Side-chain replacements in a nanobody directed at an SDR family oxidoreductase

A phenylalanine projects from a helix of the target, an SDR family NAD(P)-dependent oxidoreductase, at a site that also spans neighbouring strands and several glutamates. The binder is a 112-residue nanobody, and each chain is numbered sequentially. All structures and changes in binding described here are computed, not measured.

Target sequence: MTFPVLEGKVAIVTGAPMGMGESTAKLFAEAKAKVVIADFNEEKGCQVAEEIKAAGGEATFVKVDISNSEQVQEMVTFTVETYGKRVATQNMSTVT

Starting nanobody: EVQLVESGGGLVQAGGSLRLSCVASGITLDHYIMAWYRQPPGNERDWVATILADFVRYADSVKGRFTVSRDNAKNTLYLQMNSLEPEDTATYYCWDRFNRIWGQGTLVTVSS

Backbone model:
């Protein structure tokens, strides 16, 4: 159980289908952030999002090639420009 | 395999409204970063709006007049266009950023 210290924030998490990314996404949701799971693996990424929603959190999945730094950068830029300082990013991974 | 099919274009008078649809197949639309673009006659394509999850950004020229939404049950992206002006005349396209796929476009003509 966590306090809602991130209520009103948007958290972008990459690598969520992988151990630490999944745990991080769930902790952000427990803290009442809206979690955006950005990953290439649509099946597992959606599963994490649904698990968060089933636990009462807010989550959504977005398909992104996390090995493509351009796609990742565009997604982060879009979100920051839309929400400004209310955005947190976590577990961003870049594979060249 | 991925296809985007726009519809709902037509002739409308200035000040009027029109709703465009983009039906997707081969993807679950809600999982993708999608955009609307438009190409005025004789000009290049201009960005109109982008939707990522529940977040939408609009070009300054359409803010307050255009709204993007989705119907996940129909796998359809919408562009609601209000207070239309002659400069909104264009072929409107939906765009799948991940796959880099365009639809065929739907023509909107706004008359005075």
């Amino acid at each position: 159980m966590t306090f809602p210290v991130l209520e009103g924030k948007v958290a972008i998490v990459t690598g969520a289908p992988m151990g630490m990314g999944e745990s991080t996404a769930k902790l952000f949701a427990e803290a009442k952030a809206k979690v955006v799971i950005a990953d290439f693996n649509e099946e597992k990424g959606c599963q994490v999002a649904e698990e968060i929603k089933a636990a009462g959190g807010e989550a959504t999945f977005v398909k992104v090639d996390i090995s493509n730094s351009e796609q990742v950068q565009e997604m982060v830029t879009f979100t920051v420009e839309t929400y400004g300082k209310r955005v947190a990013t976590q577990n961003m991974s870049t594979v060249t | 395999e991925v296809q985007l099919v726009e519809s709902g274009g037509g002739l409308v008078q200035a000040g009027g409204s029109l709703r465009l649809s983009c039906v997707a197949s081969g993807i679950t639309l809600d999982h993708y970063i999608m955009a609307w673009y438009r190409q005025p006659p004789g000009n290049e394509r201009d960005w109109v709006a982008t939707i990522l999850a529940d977040f939408v950004r609009y070009a300054d020229s359409v803010k307050g007049r255009f709204t993007v939404s989705r119907d996940n049950a129909k796998n359809t992206l919408y562009l609601q266009m209000n207070s239309l002006e002659p400069e909104d005349t264009a072929t409107y396209y939906c765009w799948d950023r991940f796959n880099r796929i365009w639809g065929q476009g739907t023509l909107v003509t706004v008359s005075s």

That phenylalanine, target F78, initially meets the binder's CDR2 residues T50, L52, F55 and R57. CDR1 lies against target E42 and K63, while CDR3 reaches target F40 and E74. Each variant is compared with the reference, the best design so far. Replacements always refer to the binder.

The first variant carries I to Y at position 33, A to Q at 53 and F to Y at 98. Predicted binding deteriorates. The original residues rest on target V62, T60 and the F40 patch, respectively. Larger, more polar groups may fit poorly there, but no reliable complex emerges to show this.

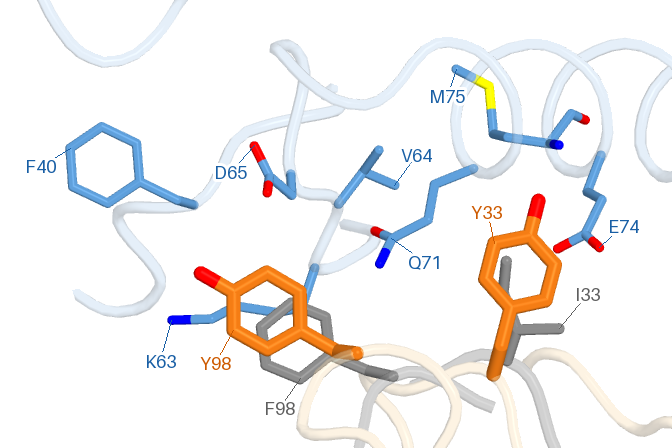
F to Y at 98 and I to Y at 33 near target F40, K63 and E74, with old side chains gray, new ones orange and target residues blue. The close-ups each come from a single predicted structure, whose polar contacts are dashed; only those that persist from model to model count as bonds in the text.

With F to S at position 55, R to H at 57 and R to K at 97, the nanobody is expected to bind more loosely. Its placement is uncertain. F55 covers target V36, F78 and Y83, and the arginines pair with target E81 and E74, which shorter side chains may struggle to reach.

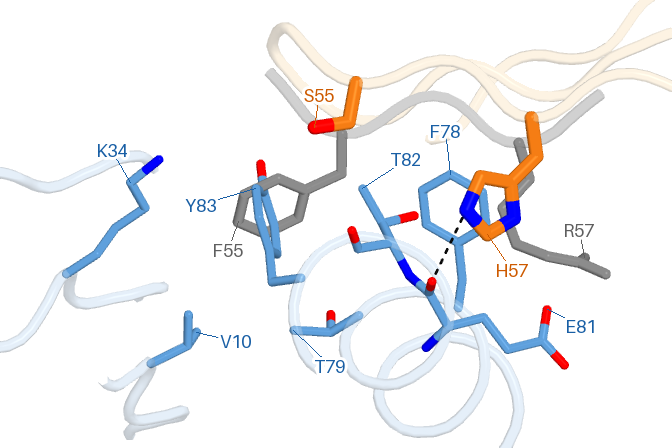
F to S at 55 and R to H at 57 near target F78, E81 and Y83.

Combining Y to W at position 32, T to V at 50 and V to P at 56 gives a large predicted affinity loss. No dependable pose results. Tryptophan lacks the hydroxyl that Y32 can offer target E42, and proline may distort CDR2 beside target F78.

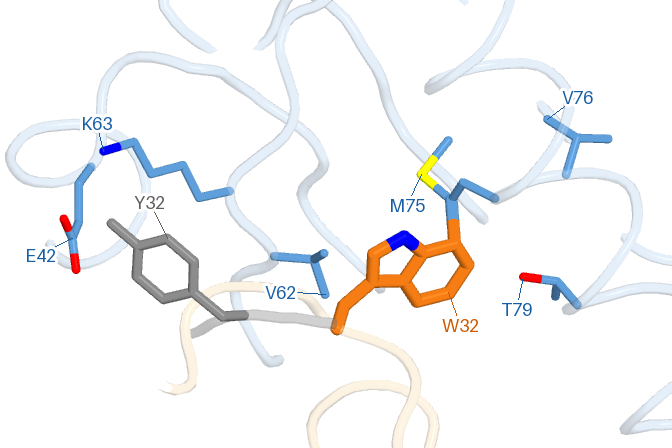
Y to W at 32 near target E42 and K63.

The variant with Y to W at position 32, I to Y at 33 and R to V at 57 is strongly impaired in modelled binding. The complex is again unresolved. Two larger rings may crowd CDR1 against target V62 and K63, while valine cannot keep the salt bridge to target E81.

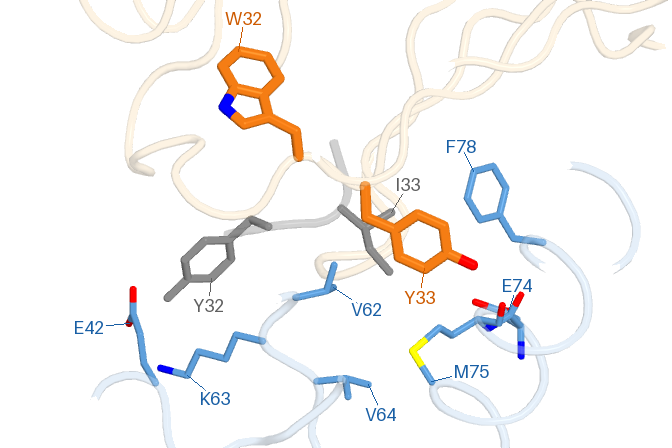
I to Y at 33 and Y to W at 32 near target E42, V62 and K63.

Changing T to S at position 28, Y to S at 32 and F to W at 55 hurts predicted binding considerably. T28 only grazes target E42, so losing the ring on target K63 or enlarging the one on target F78 seems likelier to matter, although no trustworthy structure confirms it.

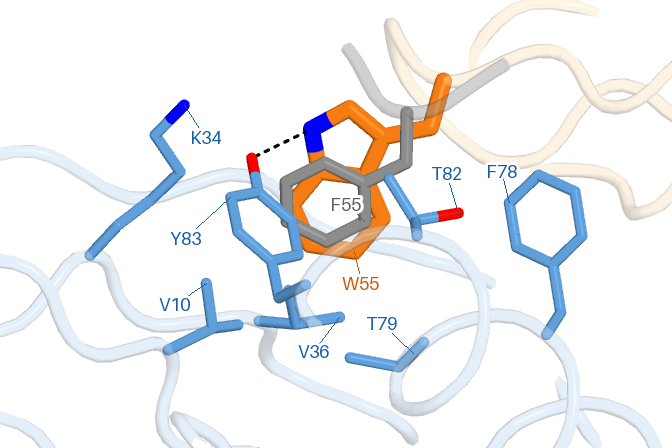
F to W at 55 near target V36, F78 and Y83.

After I to T at position 33, F to Y at 55 and F to N at 98, computed binding deteriorates sharply. All three add polarity to packing contacts, and asparagine gives up the ring lying on target F40. That is a plausible cost, though the binding mode remains undetermined.

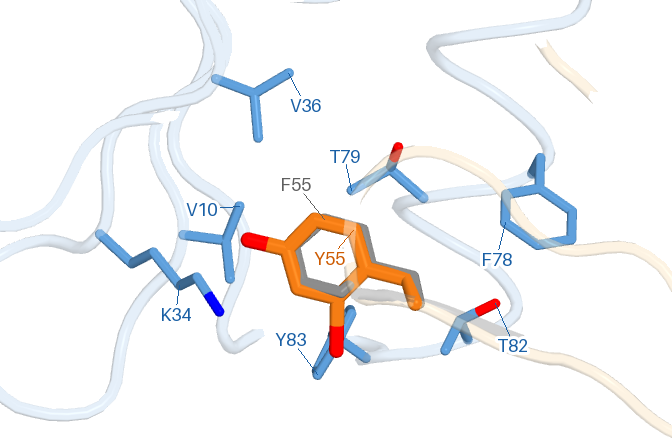
F to Y at 55 near target V36, F78 and Y83.

With L to R at position 52, F to A at 55 and R to K at 100, the nanobody is predicted to bind far more tightly. R52 keeps leucine's packing on target V62 and F78 and adds hydrogen bonds to target T79 and the M75 backbone. A55 retains only the F78 contact, binder D54 gains a hydrogen bond to target Y83, and K100 merely brushes target E70. Alanine may make room for arginine, but their contributions are not separated. All three replacements enter the reference.

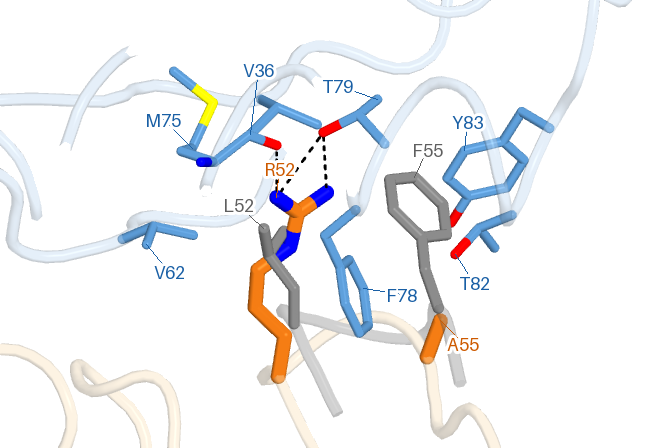
L to R at 52 and F to A at 55 near target M75, F78 and T79.

Introducing R to F at position 52, D to Y at 54 and F to W at 98 brings a large predicted affinity loss. F52 packs on the helix but cannot form arginine's hydrogen bonds. Y54 spreads onto target K34 and V36, and W98 touches the same residues as before. Binder I33, A53 and R97 each lose a contact, suggesting that the added bulk shifts the interface.

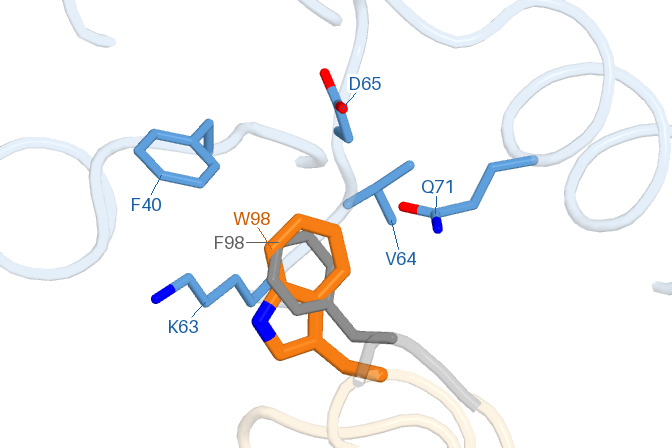
F to W at 98 near target F40, K63 and Q71.

The variant with L to V at position 29, H to R at 31 and I to M at 33 is improved in modelled binding. R31 turns a hydrogen bond with target E42 into a salt bridge, while keeping its packing on target C46 and F61 and its backbone bond to target K63. M33 contacts target F78 instead of V62, and binder R97 gains a salt bridge to target E70. Position 29 makes no stable contact either way. Better charge pairing may explain the gain, and this variant becomes the reference.

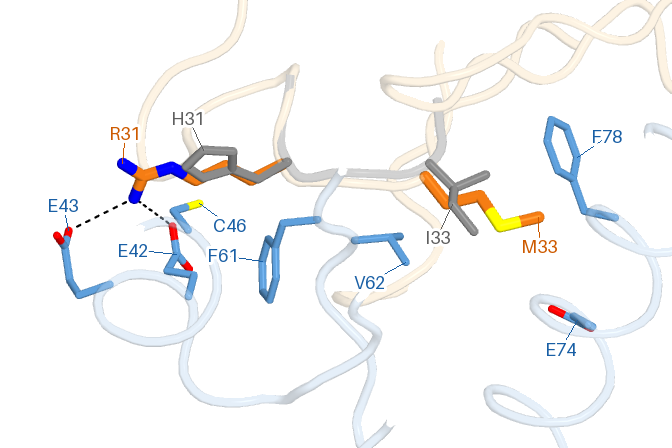
H to R at 31 and I to M at 33 near target E42, V62 and F78.

Changing Y to W at position 32, M to T at 33 and D to S at 54 hurts predicted binding greatly. Hydrogen bonds to target E42 and Y83 and packing on target F78 are all at stake, but without a credible pose the cause stays open.

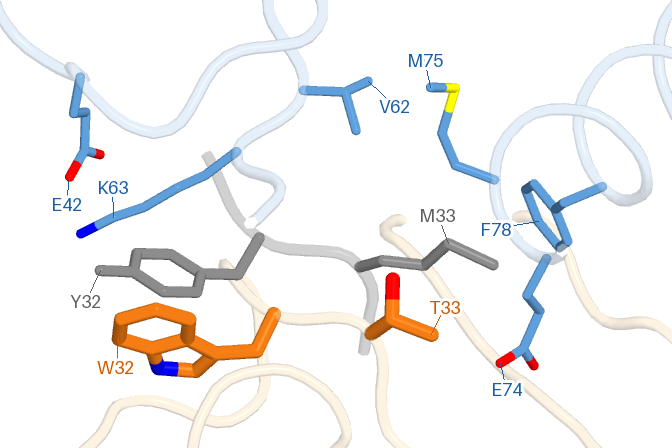
Y to W at 32 and M to T at 33 near target E42, K63 and F78.

After R to H at position 31, R to I at 52 and A to F at 55, computed binding deteriorates markedly. The salt bridge to target E42 reverts to a hydrogen bond, and I52 packs without bonding to target M75 or T79. F55 covers more surface, yet binder M33 leaves target F78 and binder D54 leaves target Y83. Extra coverage apparently does not compensate.

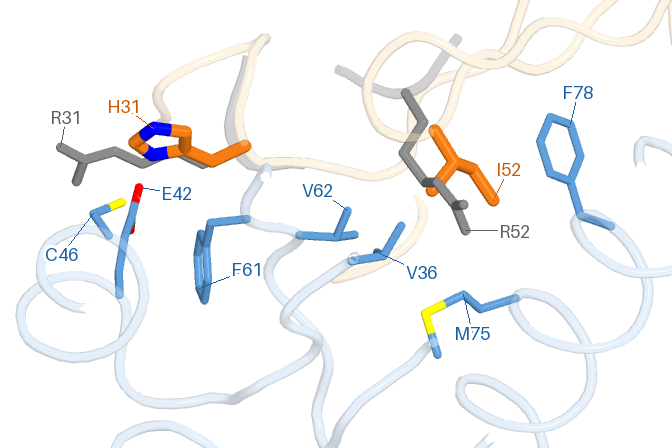
R to H at 31 and R to I at 52 near target E42, M75 and F78.

With Y to F at position 32, T to L at 50 and K to L at 100, the nanobody is expected to bind more loosely. F32 preserves the packing but loses the hydrogen bond to target E42, pointing to a role for the hydroxyl. L50 still meets target F78, L100 has no lasting contact, and binder F98 loses a backbone bond to target Q71.

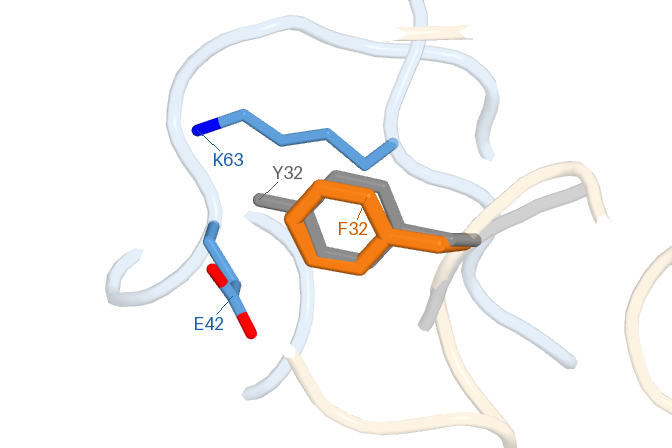
Y to F at 32 near target E42 and K63.

Combining R to L at position 52, D to S at 54 and A to F at 55 gives a large predicted affinity loss. S54 bonds to target K34 instead of Y83, and the restored leucine and phenylalanine pack broadly around target F78. As with phenylalanine and isoleucine at 52, the bonds to target M75 and T79 disappear, which suggests that packing alone serves this position less well.

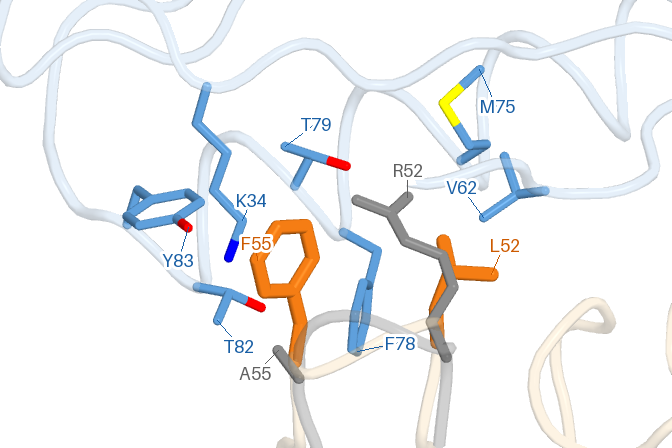
R to L at 52 and A to F at 55 near target M75, F78 and T79.

The variant with Y to F at position 32, R to S at 57 and F to Y at 98 is severely impaired in modelled binding. No pose is convincing. It removes the hydroxyl near target E42, adds one near target F40, and drops the arginine that packs on target F78 and T82 while pairing with E81.

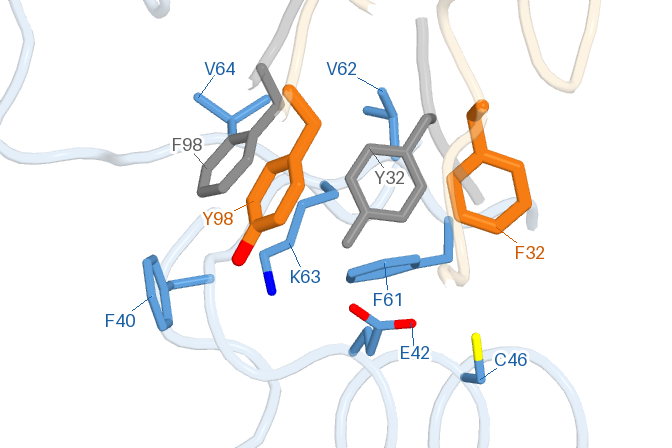
F to Y at 98 and Y to F at 32, overlaid on the earlier pose, near target F40, E42 and K63.

Changing M to F at position 33, D to K at 54 and R to N at 57 hurts predicted binding substantially. A rigid ring replaces the flexible contact with target F78, the charge beside target Y83 reverses, and target E81 loses its positive partner. The geometry is too uncertain to distinguish these effects.

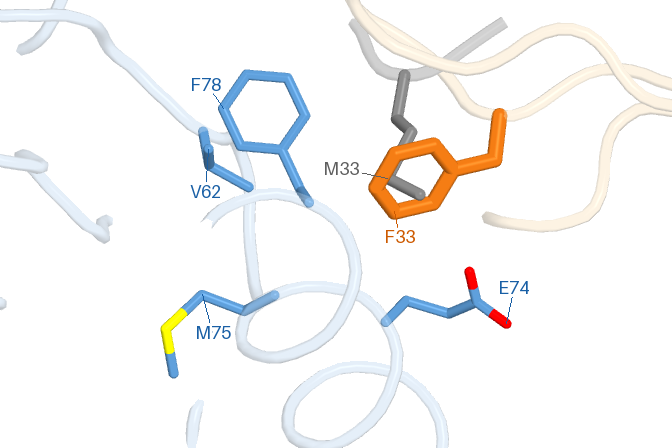
M to F at 33 near target V62 and F78.

After T to S at position 28, Y to D at 32 and R to N at 97, computed binding deteriorates. S28 remains peripheral. D32 hardly reaches target K63 and loses target E42, whose charge it shares. N97 trades salt bridges with target E70 and E74 for a hydrogen bond to E74. Binder K100 now pairs with E74, seemingly without making up the difference.

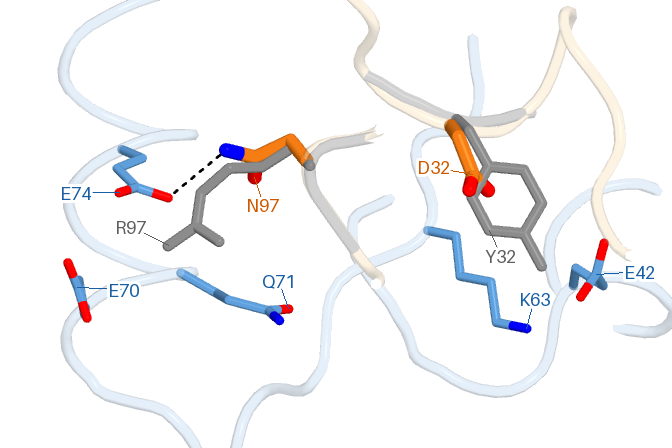
R to N at 97 and Y to D at 32 near target E42, E70 and E74.

With R to K at position 31, R to W at 57 and K to G at 100, the nanobody is predicted to bind far more loosely. Lysine keeps the charge facing target E42, but tryptophan cannot form a salt bridge with target E81, and glycine removes a charge near target E70. No reliable structure tests these explanations.

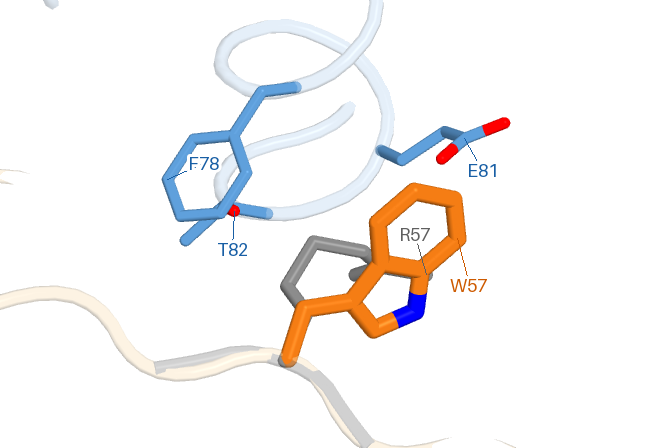
R to W at 57, overlaid on the earlier pose, near target F78, E81 and T82.

The best design is the ninth variant, with V29, R31, M33, R52, A55 and K100 in place of the starting residues. Its interface is modelled with confidence, and its predicted binding is far stronger than that of the start.

Final nanobody: EVQLVESGGGLVQAGGSLRLSCVASGITVDRYMMAWYRQPPGNERDWVATIRADAVRYADSVKGRFTVSRDNAKNTLYLQMNSLEPEDTATYYCWDRFNKIWGQGTLVTVSS

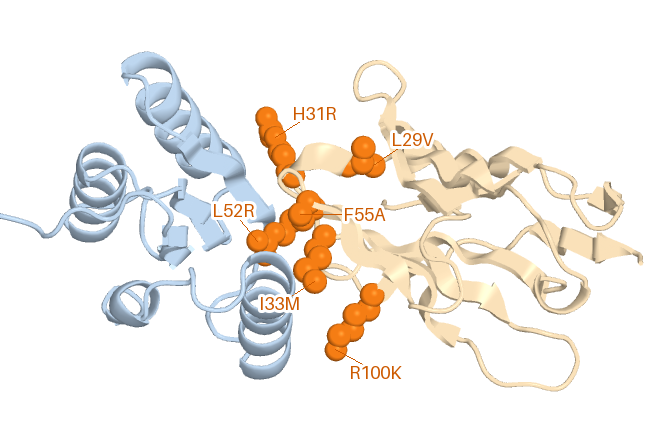
The final complex, with the target pale blue, the binder pale orange and the changed side chains as orange spheres.

Because replacements always come in threes, preferences at single positions remain inferences. The predictions favor a binder that surrounds target F78 with M33, T50, a small A55 and the long side chains of R52 and R57. At position 52 they favor packing combined with hydrogen bonds to target T79 and the M75 backbone. Arginines at binder positions 31, 57 and 97 suit the acidic groups of target E42, E81 and the E70–E74 pair, respectively. Binder Y32 supplies both a ring for target K63 and a hydroxyl for E42, D54 bonds to target Y83, and F98 covers target F40 and K63 to D65. The changes to avoid, on these predictions, are a purely hydrophobic residue at 52, a bulky ring at 33 or 55, loss of the paired arginines, and replacement of Y32 or F98, even by another aromatic residue.